Student: The target is an ABM domain-containing protein from Sphingomonas, possibly just one domain of it. Its sequence is MTHLRLWRFDVPAATEERFVEAYCADGDWARLFGSAEGFLKTELWRESDGAYVTADYWRTREDFERFQSALGVAYRALDTELEGISGTEVFLGAFDLVT

The starting design, an 88-residue minibinder, is SKKYEADLADFREALRLLLKAGRLPLSPEEKKLYEAAEKVFIEIAYIMSKAELKGEEEKVKFSPKTEKIKKKFMEVMRKKVAAAKAAQ

Backbone model:
């Protein structure tokens, strides 16, 4: 079943443009991890209060868990490189599609 | 190990170049190299991540093709990123 992960970001105005470039559907995350087994897409949403939400879609929860384990060096490196632009981030949850 | 730490440093630099050069206009040849480098970046990350989970960092090796693509990518994109920064 499709596996969804949601994050919320309170992005500083000073880094908002770079944040959008990194986290949009064809941004840094999508370009670097788009070939990972089971990755489907990412979406960037803006809340009415100005915060951002990313929605990351995986073919299955297992595919995400394998990615997290198998590509940890890349995940941590990118997370470190983007730390200064993403602002405060909160994991909202992981979800499996009910069909 | 000293070799693994050097490999990790190269990996982080390659990532920085991917991020910066990915926001620049690329010639057809540069785009082809960039796309090959994206695949190599994932391959290297997989090899290194697997080694870390097993405690086998000292055994990390990359194929000659992987090393060649990484090296060429870094050479070309260092210049491109530097030129773009100087024009700011």
């Amino acid at each position: 079943m499709t596996h969804l992960r949601l994050w919320r970001f309170d992005v500083p105005a000073a880094t908002e443009e770079r944040f959008v470039e990194a986290y949009c559907a064809d941004g840094d995350w999508a370009r670097l991890f788009g070939s990972a087994e089971g990755f489907l897409k990412t979406e960037l949403w803006r809340e009415s209060d100005g915060a951002y939400v990313t929605a990351d879609y995986w073919r299955t929860r297992e595919d995400f868990e394998r990615f997290q384990s198998a590509l940890g060096v890349a995940y941590r490196a990118l997370d470190t490189e983007l730390e200064g632009i993403s602002g405060t981030e909160v994991f909202l949850g992981a979800f499996d599609l009910v069909t | 190990s000293k070799k693994y730490e050097a490999d990790l440093a190269d990996f982080r630099e390659a990532l920085r170049l991917l991020l910066k050069a990915g926001r620049l206009p690329l010639s057809p040849e540069e785009k082809k190299l960039y796309e090959a480098a994206e695949k190599v970046f994932i391959e290297i990350a997989y090899i290194m991540s697997k080694a870390e989970l097993k405690g086998e960092e000292e055994k990390v090796k990359f194929s000659p093709k992987t090393e060649k693509i990484k090296k060429k990518f870094m050479e070309v994109m260092r210049k491109k990123v530097a030129a773009a920064k100087a024009a700011q």

What is the site like?

Tutor: It is helical. The target's V73, A74, A77 and L78 form a nonpolar patch, with charged residues around it, including E21, D28, R31, R76 and E81. The binder faces it with helices 1 and 2. All structures and binding effects here are computed, not measured. Each mutant is compared with the parent sequence, meaning the best design so far.

Student: Briefly, what is predicted for A6I+K54E+K70A in the binder?

Tutor: Much weaker binding, with no reliable bound arrangement. None of these residues, one from each helix, touches the target steadily in the parent sequence, so contacts do not explain it. The binder's own fold may be disturbed.

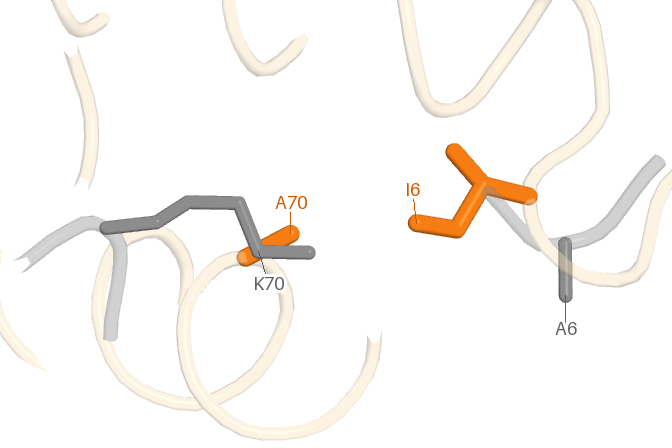
The binder's A6I and K70A, with old side chains gray and new ones orange; target residues, otherwise blue, are too distant to appear. In every panel, a dashed line is a polar contact in that particular model; only those that persist from model to model count as bonds in the text.

Student: Should E35D+Y46Q+K68A bind less or more avidly than the parent sequence?

Tutor: More avidly, by prediction, so it becomes the parent sequence. On helix 2, Y46 rests against the target's A70, whereas the slimmer, polar Q46 lies against L71. Binder positions 35 and 68 make no lasting target contact before or after. The change at 46 is the visible one, but the credit belongs to the set.

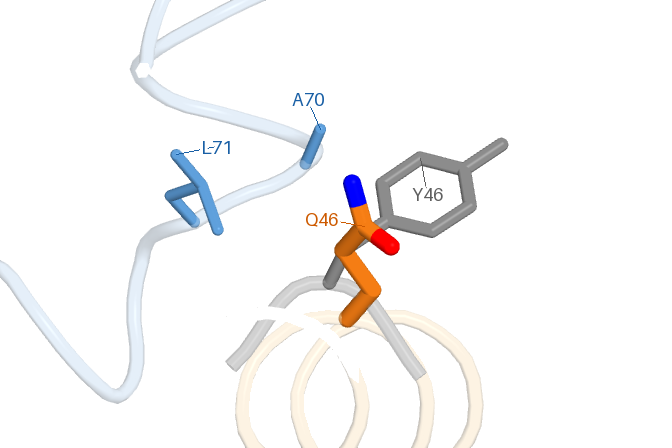
The binder's Y46Q beside target residues A70 and L71.

Student: Is R16E+Q46K+E52N predicted to be worse at binding?

Tutor: Yes, far worse, and it cannot be placed reliably on the target. In the parent sequence, the binder's R16 forms a salt bridge with the target's E81, Q46 touches L71, and E52 pairs with R76 while touching V73. Putting an acid opposite E81 and removing the charge opposite R76 are both plausible causes, though this mutant cannot separate them.

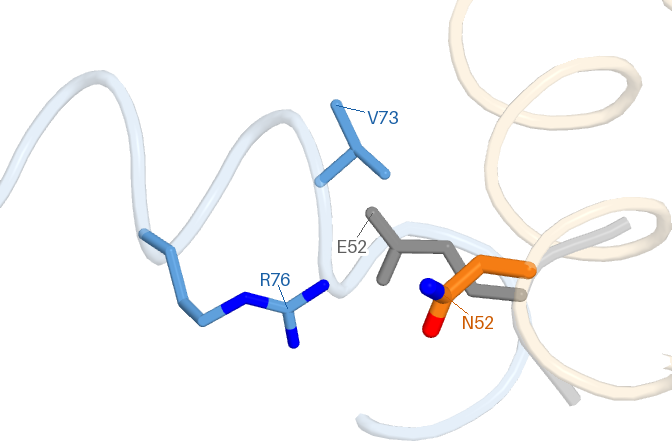
The binder's E52N, overlaid on the parent sequence's pose, with target residues V73 and R76.

Student: Does G22R bind less well in the predictions?

Tutor: No, it binds far better and becomes the parent sequence. Glycine at this helix 1 position only grazes the target's R31. Arginine reaches the target's D28 for a salt bridge and lies along R31, despite their like charges. The binder's E38 also gains a salt bridge with R31, and its L19 a contact with E81. I infer that the alternating charges support one another. Arginine also generally suits a helix better than glycine.

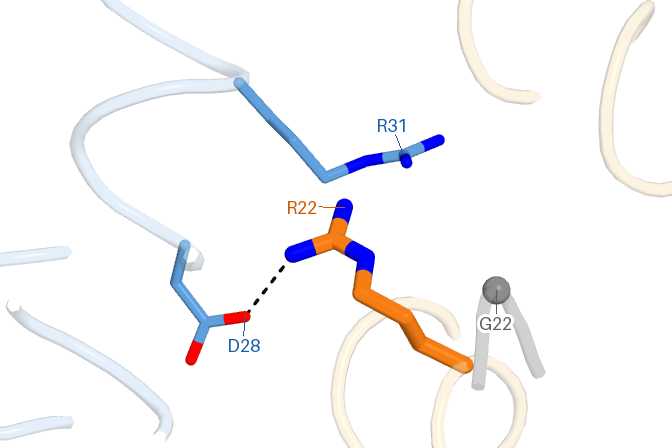
The binder's G22R with target residues D28 and R31.

Student: In deciding what to keep, should we expect R22Y to bind worse?

Tutor: Yes, far worse in the model, so R22 stays. Tyrosine still leans on the target's R31 but has no charge to pair with D28. The binder's Y34 gains a hydrogen bond to R31, while its I42 loses touch with the target's S35. Bulk alone apparently cannot replace the salt bridge.

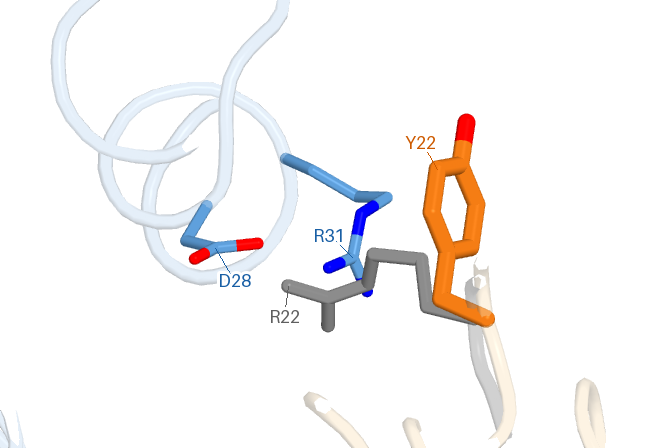
The binder's R22Y with target residues D28 and R31.

Student: What does R16K+E38Q+E52D do to predicted binding?

Tutor: It impairs it. K16 touches the target's E81 as arginine does. Q38 trades the salt bridge with the target's R31 for a hydrogen bond to its backbone, and the shorter D52 keeps R76 but no longer reaches V73. The binder's R23 also loses its bridge to D28, while F41 and I42 pick up the target's L32, with I42 leaving S35. Thinner charge pairing may be the cost, but no single replacement can be blamed.

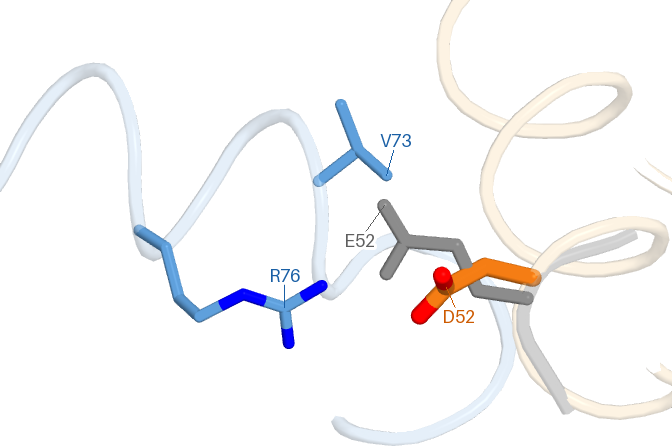
The binder's E52D with target residues V73 and R76.

Student: Would F11V+L19M+R23F bind less or more avidly?

Tutor: Much less avidly, the prediction says. All are on helix 1. F11 covers the target's V73, A74 and A77, while the small valine merely brushes V73 and A77. M19 keeps leucine's contacts with the target's D28, L78 and E81 and adds L82. F23 touches the target's E21 but gives up arginine's salt bridges to E21 and D28. Lost nonpolar cover and lost charge pairing could both contribute.

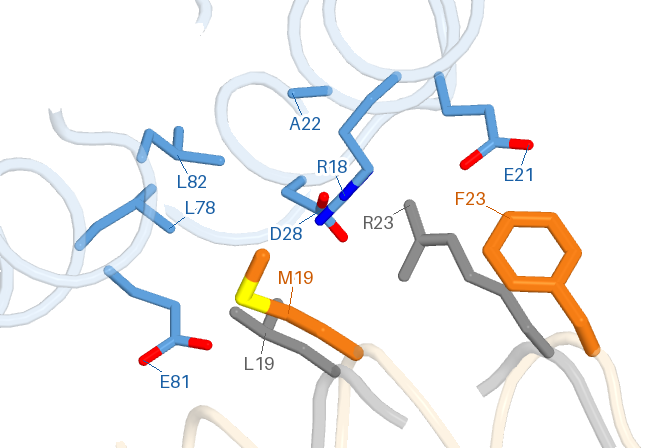
The binder's L19M and R23F with target residues R18, E21, A22, D28, L78, E81 and L82.

Student: Is R16H a worse binder in the model?

Tutor: No, the two are comparable, and the parent sequence stays. Here R16 simply lies against the target's E81. Histidine keeps that contact and adds a hydrogen bond without a clear gain, which suggests that this helix 1 position does not need a full positive charge.

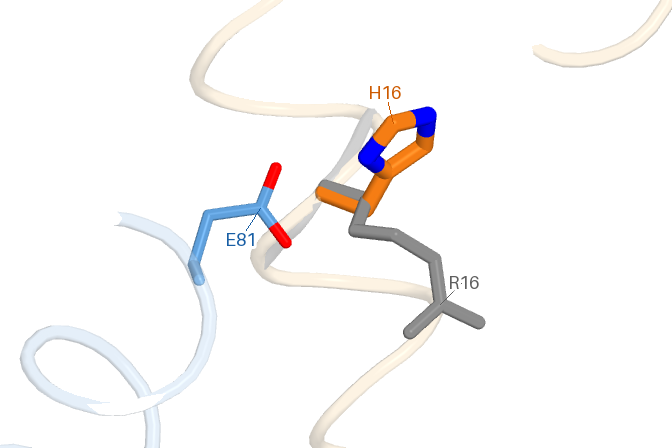
The binder's R16H beside the target's E81.

Student: Is F11P+L19V+L53N expected to bind less well?

Tutor: Yes, far less well, and no dependable complex emerges. The replacements remove the ring over the target's V73, A74 and A77, shorten the side chain reaching D28, L78 and E81, and put an amide in place of the leucine beside S69. Proline also tends to break helices, so helix 1 itself may suffer, but the effects cannot be told apart.

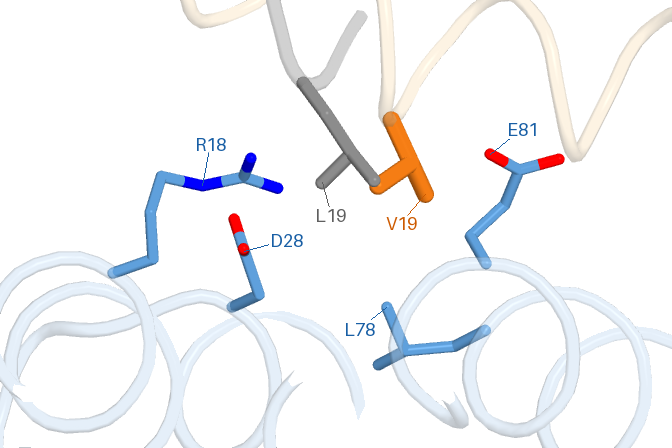
The binder's L19V with target residues R18, D28, L78 and E81.

Student: For choosing designs, should A45W bind worse than the parent sequence?

Tutor: Yes, it is predicted to be far worse, with no trustworthy docking. A45, on helix 2, sits directly against the target's A74. Two alanines in contact imply very close backbones, so there is probably no room for tryptophan's double ring.

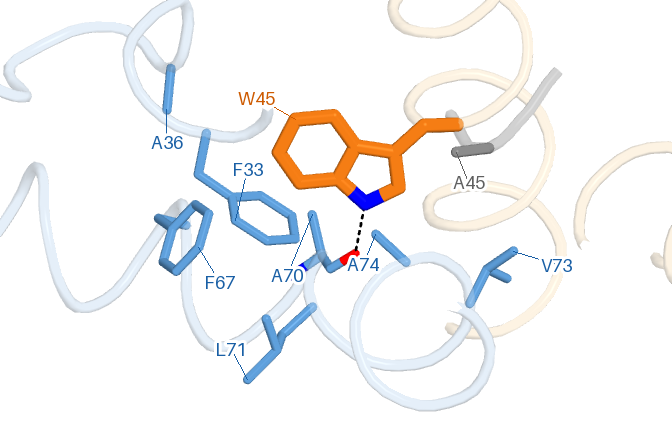
The binder's A45W among target residues F33, A36, F67, A70, L71, V73 and A74.

Student: Briefly, F11M and predicted binding?

Tutor: It impairs it greatly. Of the target's V73, A74 and A77, all covered by phenylalanine, methionine only skims V73. Helix 2 contacts shift too: the binder's F41 gains the target's L32, but I42 loses S35 and E52 loses V73. Since this replacement stands alone, it suggests that being nonpolar is not enough, and that the broad, rigid ring fits this patch.

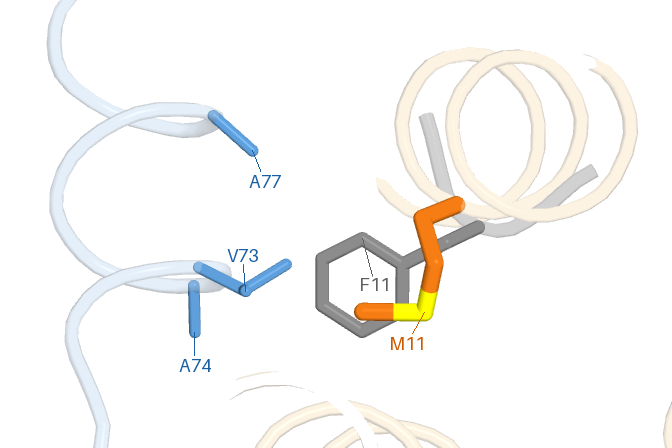
The binder's F11M with target residues V73, A74 and A77.

Student: Does Q46K alone bind less or more avidly?

Tutor: About equally avidly, as computed, so Q46 stays. Both side chains lie against the target's L71, presumably through their carbon stems, with the tip mattering little. That points to R16E or E52N as the likelier trouble in the earlier mutant containing Q46K, although that one lacks G22R.

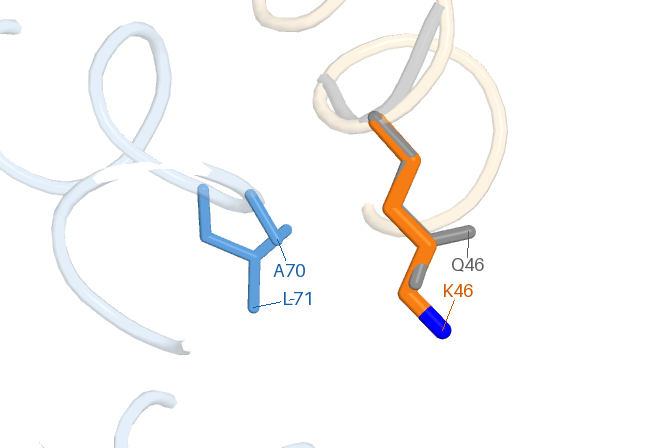
The binder's Q46K beside target residues A70 and L71.

Student: Is V40A+L53E+E67L worse at binding, by prediction?

Tutor: No, it is comparable, and is not carried forward. Binder position 40, on helix 2, and position 67, on helix 3, have no stable target contact in either form. At 53, leucine's contact with the target's S69 becomes a hydrogen bond from glutamate. A serine can plausibly accept either kind of neighbor.

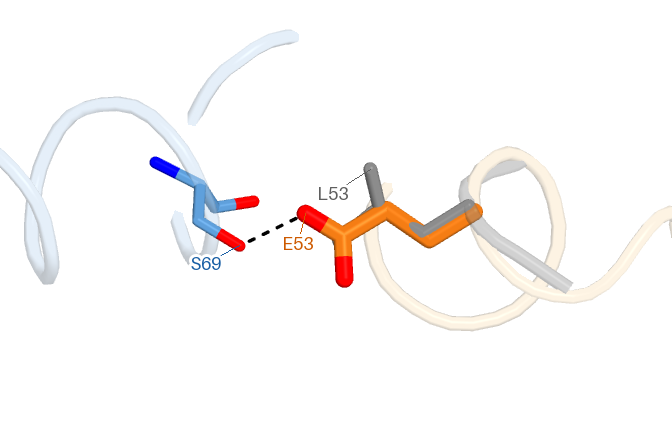
The binder's L53E beside the target's S69.

Student: Does R22K bind less well in the model?

Tutor: Yes, less well. Lysine keeps the salt bridge with the target's D28 but no longer lies along R31, and the binder's R23 loses its own bridge to D28. The drop is smaller than with tyrosine, so charge seems to supply part of the benefit, and arginine's broad, flat end may supply the rest.

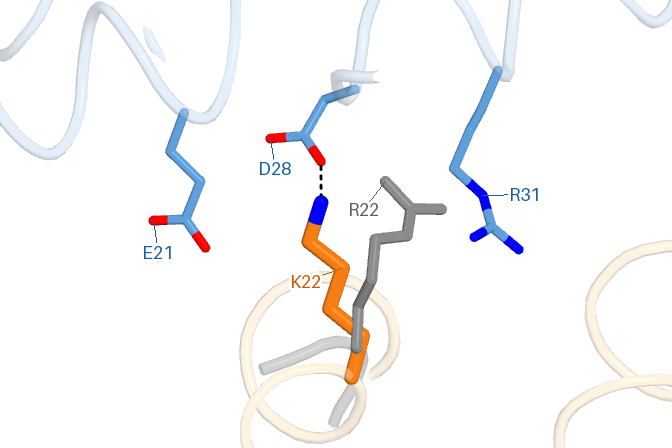
The binder's R22K with target residues E21, D28 and R31.

Student: Should we expect R22E to bind worse than the parent sequence?

Tutor: Yes, the predicted binding is far worse. Glutamate touches the target's R31 and forms a salt bridge with it, and the binder's L15 gains contact with E81. But it also places a negative charge beside the target's D28. Taken with tyrosine and lysine, this suggests that pairing with D28 matters more here than pairing with R31.

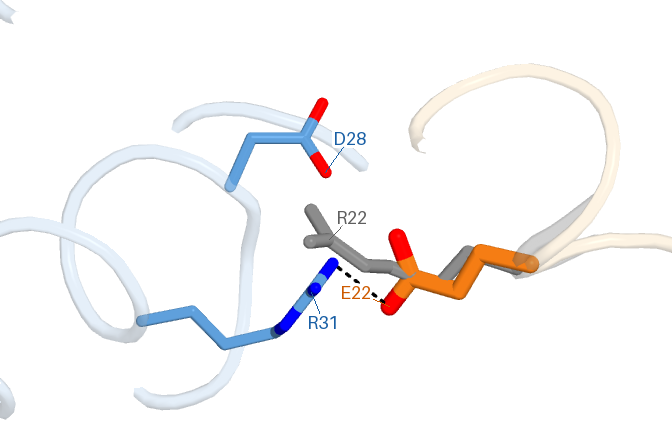
The binder's R22E with target residues D28 and R31.

Student: What is the predicted effect of F11W+R22M+R23K?

Tutor: Binding is greatly impaired, and the model finds no convincing placement. Tryptophan puts a larger ring where F11 fits the target's V73, A74 and A77. Methionine cannot form R22's salt bridge to D28, and lysine keeps R23's charge but changes the group offered to E21 and D28. Losing R22 is costly in other mutants, so this says little about the other replacements individually.

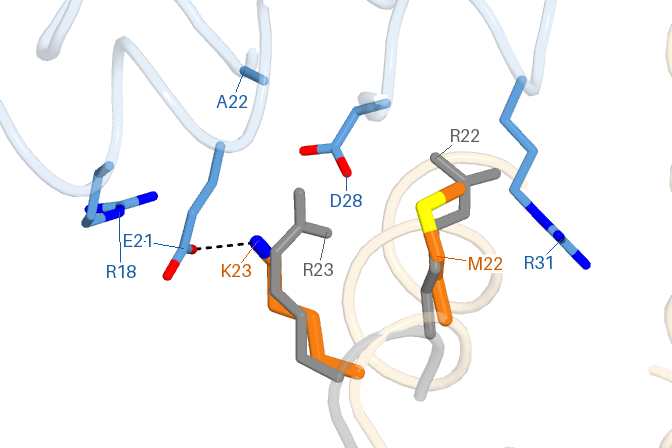
The binder's R23K and R22M with target residues R18, E21, A22, D28 and R31.

Student: Should S49G bind less or more avidly?

Tutor: Less avidly, according to the prediction. S49, on helix 2, hydrogen-bonds to the target's backbone at A70, G72 and V73 and touches L71. Glycine has no hydroxyl and makes only faint contact with A70 and V73, while the binder's E52 loses V73. The serine probably anchors this stretch, and glycine may loosen the helix as well.

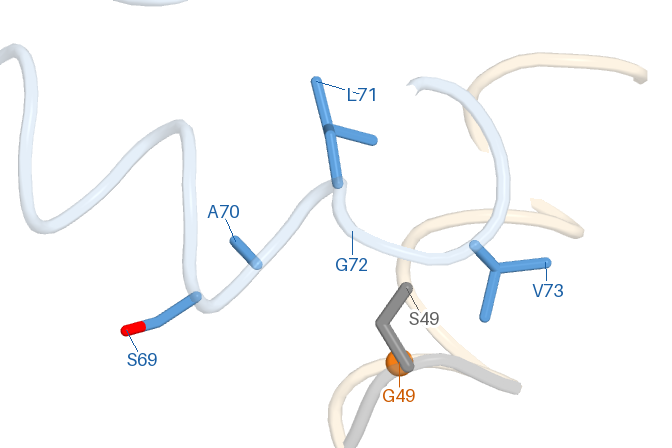
The binder's S49G with target residues S69, A70, L71, G72 and V73.

Student: Which design is best overall?

Tutor: The one carrying E35D+Y46Q+K68A and G22R. It has a confidently modelled interface and is predicted to bind far better than the start. Its sequence is SKKYEADLADFREALRLLLKARRLPLSPEEKKLYDAAEKVFIEIAQIMSKAELKGEEEKVKFSPKTEAIKKKFMEVMRKKVAAAKAAQ

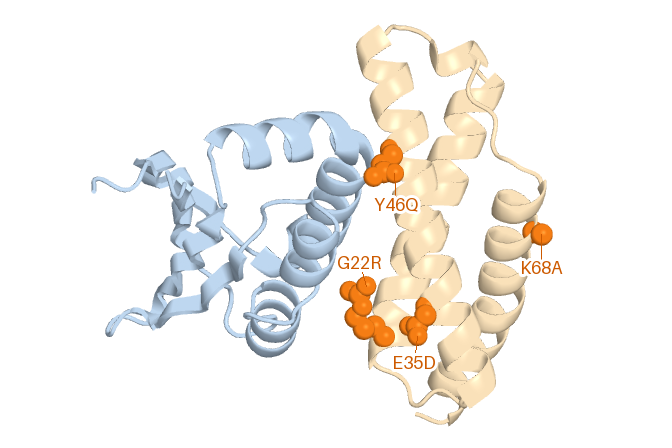
The final complex, with the target pale blue, the binder pale orange and side chains that differ from the start as orange spheres.

Student: What does this target want from a binder?

Tutor: On the nonpolar patch, the predictions favor phenylalanine at binder position 11 over the target's V73, A74 and A77, and a small side chain at 45 against A74. The binder's L15 and L19 cover L78, though neither is tested alone. Serine at 49 suits the target's backbone around G72.

Among the charges, they favor arginine at binder position 22, paired with the target's D28 and lying along R31. The binder's R23 facing E21 and D28, E38 facing R31, and E52 facing R76 look worth keeping, on the weaker evidence of combined replacements. There is latitude for histidine at binder position 16, lysine at 46 and apparently glutamate at 53.

The predictions argue against methionine at 11, great bulk at 45, glycine at 49, and an uncharged or acidic residue at 22, where even lysine falls short of arginine.